Interviewer: The target is Coil containing protein, with this sequence: MNIDKVETQTEHQEEMSALISANRMNESVDEFLAGLKVENEWNGEGLPPVGAIYTLDPNHDVELLCKYSSKYVVIGEMLPKERYNGVEVVIDTFAQRDRVFRKPETPQQREERERLECIKKMYIDGNVDGSKSDLLVFSIEGILANLYDAGYRKGVK

The starting minibinder is: MSRNYVIIRFRSSKDKGGPSSETVKAIAEYLRKILRNYGDDLSPEEREAFSKEIKELEELYLDLN

Here is the predicted structure of the unmutated complex.
């Protein structure tokens, strides 16, 4: 086994963060198209079949190519292969039976997720006293002041 | 945080279209440990399916070598 045989999720997350970049694969057209055809056949429910491209919730940025799929184990290779040097990720599926497997986000889905995350952050930053037992009623002007103090600025266009 | 998976990482410079033999071997060993340690908690049908999976992985390992 390699030195990366079994690691904690934290160590894998750090490596994924260090290796993840917005780097599209430019493998051979035939190989890429074959992967897309299989992905289009998987409806996103249950376990990904061999050849499907998937992500592992809650991560949206690292795509995996399914290389083995069974009731108890799914093995995927991190994409693009050249960036991750053939790293394989194994998911034990018998213990949870849950739905960590997702179809990759479309650009529209990514944009919507990022928008909602931004709105959530703005809500948190603008609302410093959220306890109902000690409720301080903030005007809209007060919420906007809190956002301004947290550093939110509109572009001058 | 609830963990739903085991992450095993291998570095390989070659892609043959299937999983690496090292990954397959490690998973077969992992499943044998599960069967050995928790097999009595499995129904007979589950034990048989688990054993079949292990055999399939062991056969795949031999084919990759």
């Amino acid at each position: 086994m390699n030195i990366d045989k079994v690691e904690t999720q934290t160590e894998h997350q750090e490596e994924m963060s260090a290796l993840i970049s917005a780097n599209r694969m430019n493998e051979s057209v035939d190989e890429f198209l074959a992967g897309l055809k299989v992905e289009n056949e998987w409806n996103g429910e249950g376990l990904p079949p061999v050849g499907a491209i998937y992500t592992l919730d809650p991560n949206h940025d690292v795509e995996l190519l399914c290389k083995y799929s069974s009731k108890y184990v799914v093995i995927g290779e991190m994409l693009p292969k050249e960036r991750y040097n053939g790293v394989e990720v194994v998911i034990d599926t018998f213990a949870q039976r849950d739905r960590v497997f997702r179809k990759p986000e479309t650009p529209q889905q990514r944009e919507e997720r990022e928008r909602l995350e931004c709105i959530k952050k703005m809500y948190i930053d603008g609302n410093v006293d959220g306890s109902k037992s000690d409720l301080l009623v903030f005007s809209i002007e007060g919420i906007l002041a809190n956002l301004y103090d947290a550093g939110y600025r509109k572009g001058v266009k | 945080m609830s963990r739903n998976y085991v992450i095993i990482r291998f570095r390989s410079s070659k892609d043959k279209g299937g999983p690496s033999s090292e990954t397959v071997k490690a998973i077969a060993e992992y499943l044998r440990k599960i069967l050995r340690n928790y097999g009595d908690d499995l129904s007979p049908e589950e034990r048989e399916a688990f054993s079949k999976e292990i055999k399939e992985l062991e056969e795949l390992y031999l084919d990759l070598n």

Designer: None of these binders has been made or assayed, so every structure and outcome is a prediction.

Interviewer: What does Y30M+F50I do?

Designer: In the binder's first helix, Y30 hydrogen-bonds to target D92, while F50 in the second rests against target Y72 and F94. The pair is predicted to be harmful, with no reliable binding arrangement. Losing a hydroxyl and two aromatic rings may weaken these contacts, though neither replacement is isolated.

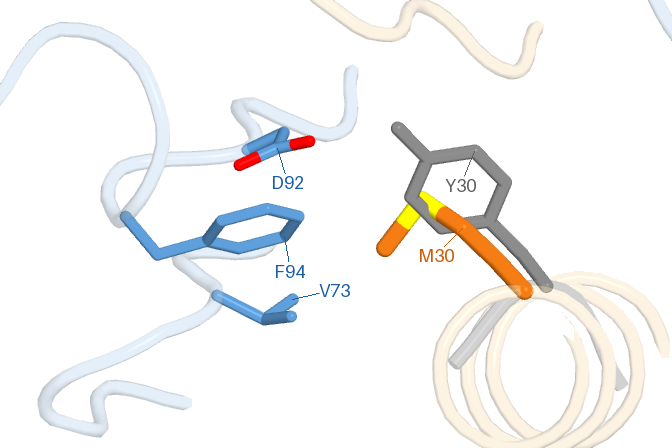
Y30M near target V73, D92 and F94, with the old side chain gray, the new one orange and target residues blue. Each close-up shows one of several predicted models, with close polar atoms joined by dashes; only those that persist from model to model count as bonds in the text.

Interviewer: How about R3E+V6F+I7E+E53Y?

Designer: Loop residue R3 and strand residues V6 and I7 only graze the target, but E53, in the second helix, hydrogen-bonds to target Y68 and S70. Predicted affinity is lower, and the pose is uncertain. A bulky tyrosine may be unable to reproduce the carboxylate's bonds.

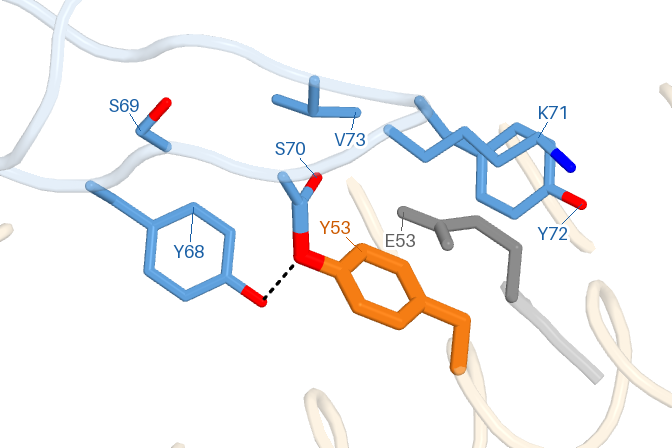
E53Y beside target Y68, S70 and Y72.

Interviewer: And N4S+V6A+F10P+E46M?

Designer: All four make glancing contacts: N4 and V6 around target I91, loop residue F10 around target G86, and second-helix E46 at target Y72. This mutant is more likely to bind, by the model, and becomes the running best. The binder shifts, its A6 and I8 form backbone hydrogen bonds with target V90 and E88, and its M46 meets target F94. Strand pairing plausibly outweighs the losses, which include binder G18's bond to target K67.

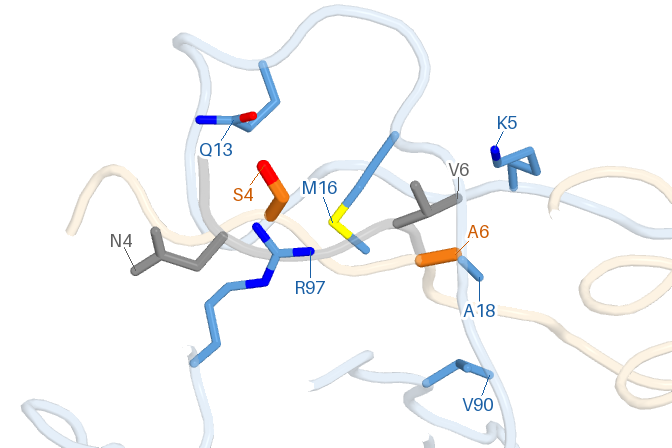
N4S and V6A, with target residues including V90 and R97.

Interviewer: From there, what about E59D+L60M?

Designer: Both sit in the second helix, where E59 has no steady partner and L60 leans on target Y68. Predicted affinity falls, and no dependable pose emerges. Branched leucine may fit that ring better than flexible methionine, or aspartate may weaken the helix.

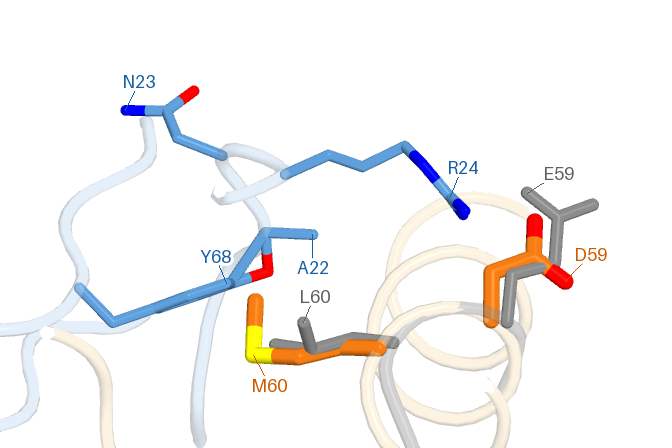
L60M and E59D, with target A22, R24 and Y68.

Interviewer: What happens with E53H+L57W+D63Q?

Designer: Along that helix, E53 bonds to target Y68 and S70, L57 lies against the same tyrosine, and D63 has no lasting contact. The model makes this mutant far less likely to bind and cannot place it confidently. Histidine could disrupt the hydrogen bonds, and tryptophan could crowd the tyrosine.

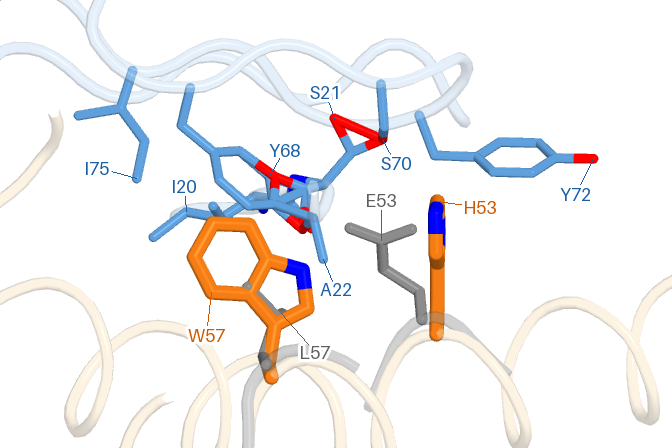
E53H and L57W near target Y68, S70 and Y72.

Interviewer: How does R9Y+S20V+Y30F+L57N fare?

Designer: In the binder's loop, R9 touches target V87 and S20 hydrogen-bonds to target E88. Binder Y30 now lacks a steady contact, and L57 covers target Y68. Predicted affinity is much lower, with the pose unresolved. Valine lacks serine's hydroxyl and asparagine puts a polar group at a greasy contact, so either could contribute.

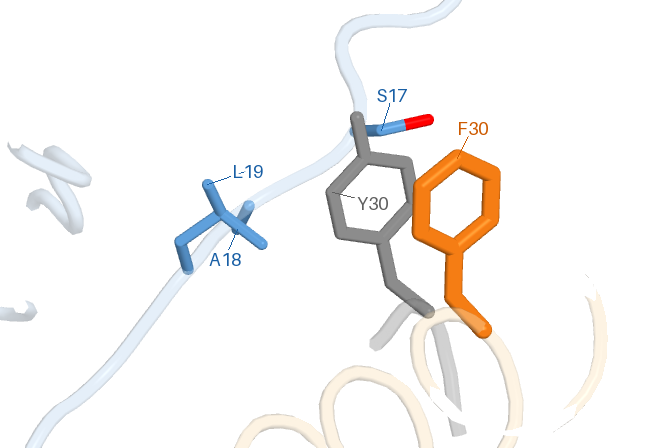
Y30F with target S17, A18 and L19.

Interviewer: And L31A+L57I+E59N+D63M?

Designer: First-helix L31 contacts target F94, and binder L57 contacts target Y68; the other two have no regular partners. The combination is predicted to be very harmful and gives no trustworthy structure. Alanine removes nonpolar surface, while isoleucine branches nearer the backbone than leucine, which may suit both helix and contact less well.

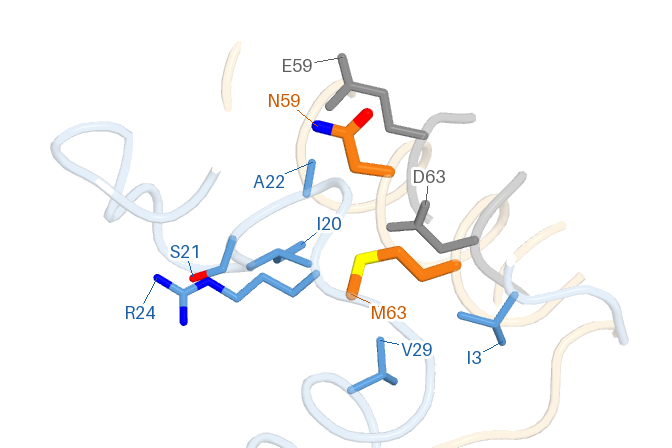
D63M and E59N, with target I20, A22 and R24.

Interviewer: What does the model make of S2H+I27L?

Designer: S2, near the binder's tip, holds no steady contact, whereas I27 in the first helix sits against target V73 and V90. Binding is less likely, by the model, and placement is uncertain. That hydrophobic patch may be sensitive to side-chain shape, although the histidine could also matter.

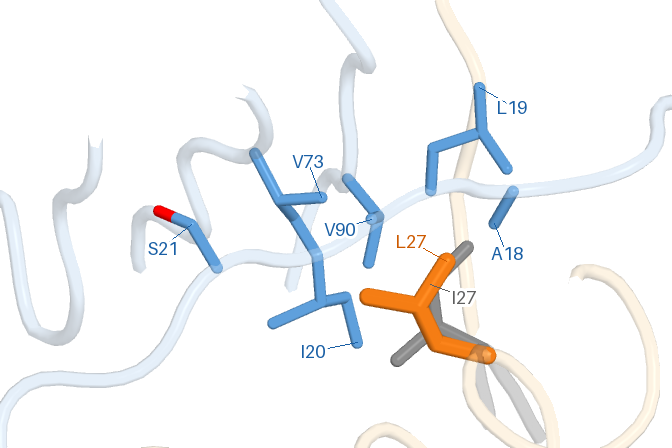
I27L near target V73 and V90.

Interviewer: What about R11Q+E22R+V24S+L57A?

Designer: Loop residue R11 and first-helix E22 and V24 don't consistently reach the target; only L57 does, at target Y68. Predicted affinity drops sharply, leaving no convincing pose. Alanine is probably too short to cover the ring as leucine does.

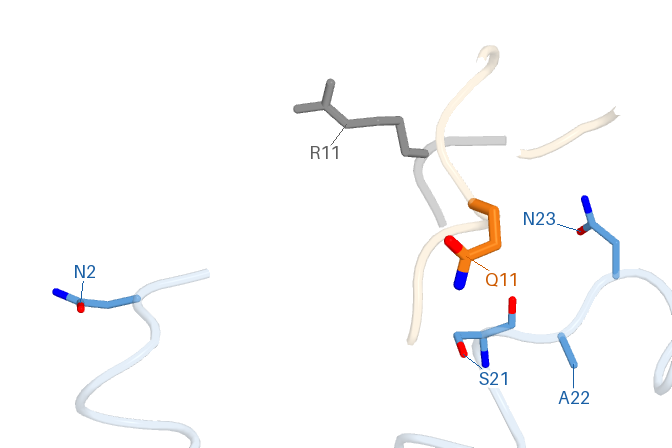
R11Q with target N2, S21, A22 and N23.

Interviewer: And V24E+E53F+L57I?

Designer: Binder V24 has no steady partner, E53 bonds to target Y68 and S70, and L57 adjoins that tyrosine. This mutant is much less likely to bind, by the model, and its arrangement is unclear. Phenylalanine cannot make glutamate's hydrogen bonds. Every mutant replacing L57 so far fares very badly, which implicates that leucine, though it never changes alone.

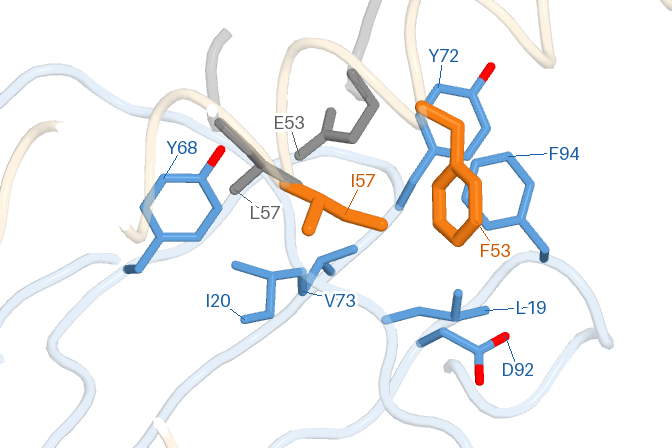
E53F and L57I near target Y68, Y72 and V73.

Interviewer: What comes of Y5I+I7L+Y30N?

Designer: On the binder's strand, Y5 lies across target V89 and I91, and I7 brushes target V87 through V89. Binder Y30 has no stable contact. The replacements are predicted to be harmless but bring no gain, so the running best stays. In a shifted pose, I5 keeps target I91 and adds a backbone hydrogen bond to target H12, while L7 meets target E15, V87 and V89. The strand seems to accept other hydrophobic side chains.

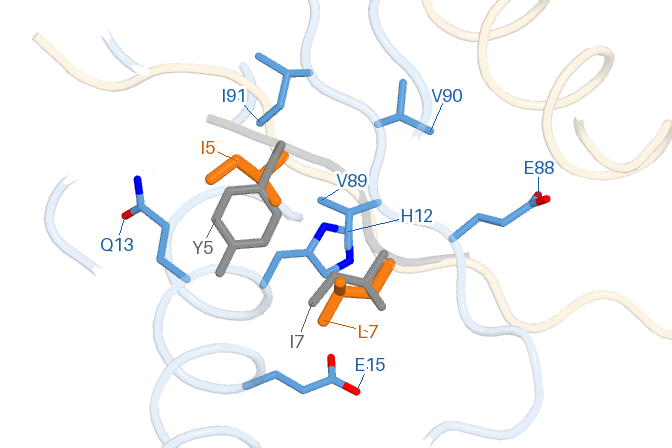
Y5I and I7L, with target H12, E15, V89 and I91.

Interviewer: How about G17D+G18A+I27A+Y30F?

Designer: The two loop glycines skim target K67, I27 rests on target V73 and V90, and binder Y30 remains unengaged. Predicted affinity is about the same, and nothing is carried forward. The binder moves, with A18's backbone bonding to target K67. A27 hardly reaches its patch, but F30 settles on target V90 and D92, perhaps compensating for the smaller side chain.

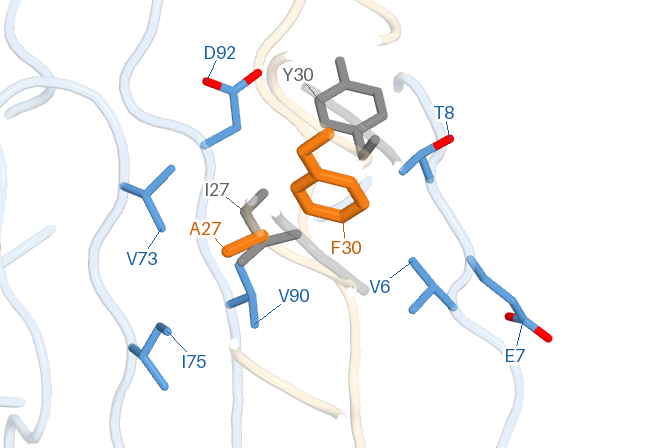
I27A and Y30F beside target V73, I75, V90 and D92.

Interviewer: And Y5H+I27R+E29M?

Designer: Binder Y5 contacts target V89 and I91, I27 contacts target V73 and V90, and first-helix E29 has no regular partner. This set is predicted to be severely harmful, with no reliable pose. Burying a charged arginine against valines is probably costly, and histidine also makes the strand more polar.

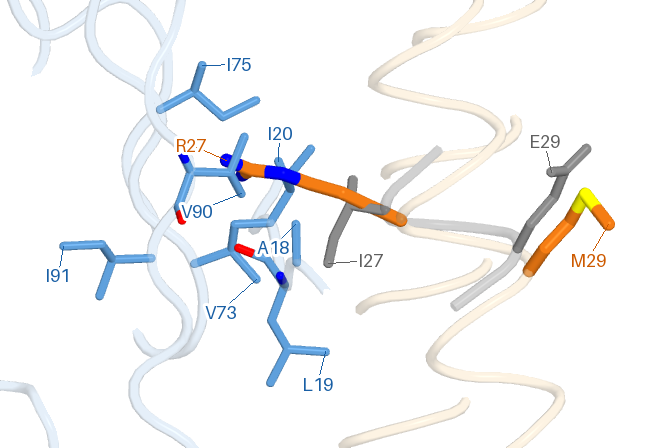
I27R and E29M, with target V73, I75 and V90.

Interviewer: What does R3Y+I7D+I27W+E56A give?

Designer: Binder R3 lacks a steady contact, I7 grazes the target's strand, and second-helix E56 grazes target Y68. I27 occupies the valine patch. Predicted affinity is lower, and the model settles on no clear placement. Tryptophan may be too large there, and aspartate may suit the mostly nonpolar strand surface poorly.

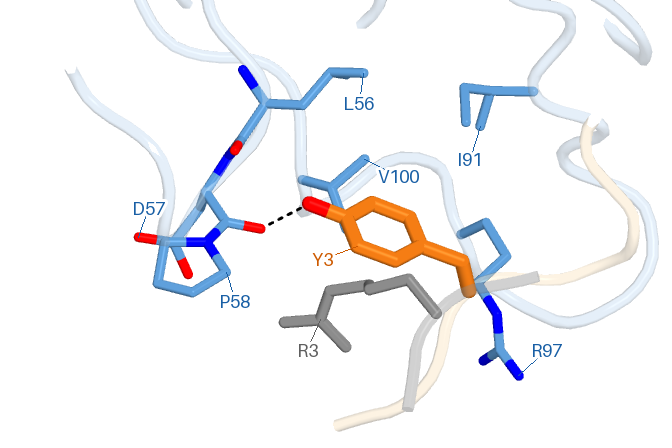
R3Y with target D57, I91, R97 and V100.

Interviewer: What about I8V+G18A?

Designer: Strand residue I8 pairs with target E88 through the backbone, and G18 lightly touches target K67 and E88. The model finds binding about equally likely, so the running best is unchanged. The pose shifts, V8 keeps the pairing, and A18's backbone bonds to target K67. A bond between backbones can plausibly survive a modest trim of the side chain.

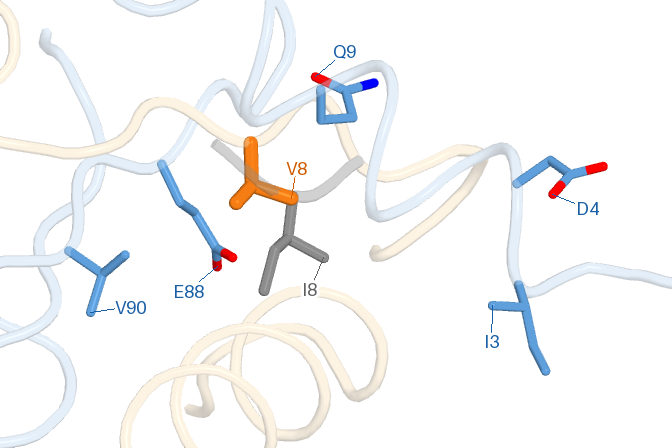
I8V near target E88 and V90.

Interviewer: How does I7M+G17D+T23S turn out?

Designer: I7 skims target V87 through V89, and G17 skims target K67. First-helix T23 touches target I75 and hydrogen-bonds to target E88. Predicted affinity is higher, making this the running best. With the binder repositioned, M7 lies against target M78 and V87, S23 preserves threonine's contacts, and D17 stays marginal. Binder K16 gains a backbone bond to target K67, and P10 meets target E88. Methionine's longer nonpolar reach may help, but its effect isn't separated from the others.

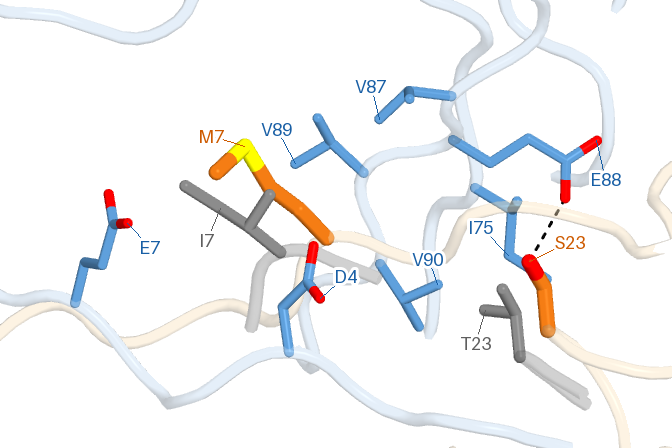
I7M and T23S, with target I75, V87, E88 and V89.

Interviewer: On that design, what does L31M+A49V do?

Designer: L31 rests on target F94, and second-helix A49 on target Y72. Together the replacements are predicted to be harmful. V49 keeps its contact, but M31 only brushes target V73. As the pose moves, binder M46 loses target F94 and binder E53 loses target V73, suggesting that the helices sit less snugly.

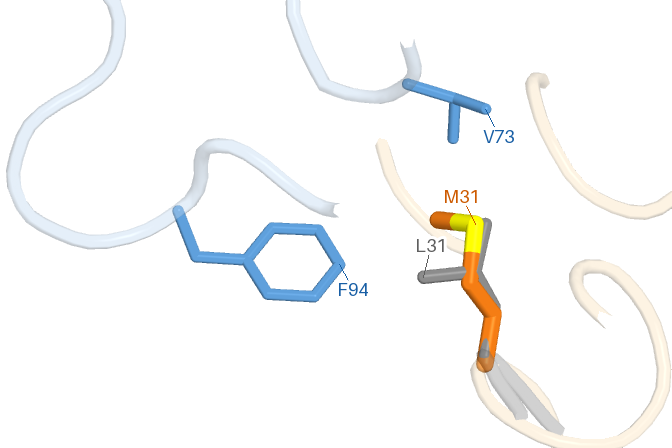
L31M beside target V73 and F94.

Interviewer: And R3H+I34D?

Designer: R3 now hydrogen-bonds to the backbone of target D57 and touches target V100, while first-helix I34 has no steady partner. This mutant is far more likely to bind, by the model, and becomes the running best. H3 gives up arginine's contacts, and D34 meets target F94 but lies near target D92, a like charge. Those contacts don't explain the gain. The accompanying shift might: binder S4 now pairs with target D92's backbone and bonds to target Q96, and binder I8 nestles against target V90.

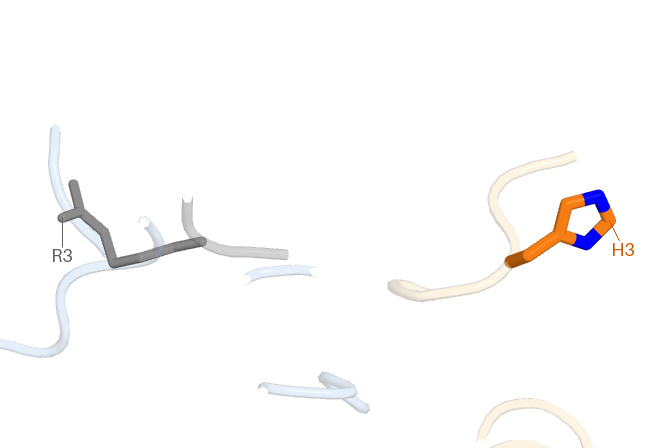
R3H, with no target residue close enough to be drawn.

Interviewer: Which design is best overall?

Designer: That one, combining N4S+V6A+F10P+E46M, I7M+G17D+T23S and R3H+I34D. Its interface is confidently modelled, and its predicted affinity is much higher than the starting design's. Its sequence is: MSHSYAMIRPRSSKDKDGPSSESVKAIAEYLRKDLRNYGDDLSPEMREAFSKEIKELEELYLDLN

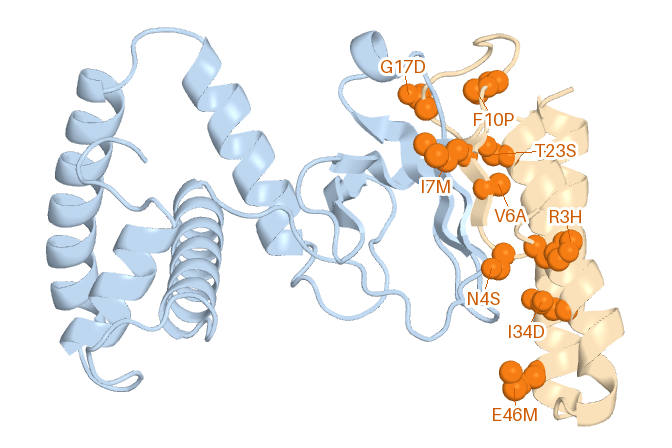
The final complex, with the target pale blue, the binder pale orange and side chains that differ from the start as orange spheres.

Interviewer: So what does this target want from a binder?

Designer: The predictions favor backbone pairing between binder positions 4, 6 and 8 and target D92, V90 and E88. The side chains between them, at 5 and 7, should be hydrophobic to cover target V89, I91, M78 and V87. Small hydroxyl residues at binder 20 and 23 bond to target E88, and binder P19 fits against target K67, Y68 and I75.

On the helices, the model favors isoleucine at 27 and leucine at 31 over target V73, with nonpolar M46 and F50 around target F94. It also prefers glutamate at 53 for target S70, and leucines at 60 and especially 57 against target Y68.

The predictions argue against replacing binder L57, or placing rings at 53, acids at 7, or large or charged residues at 27. Because the replacements always come in groups, each of these preferences is an inference.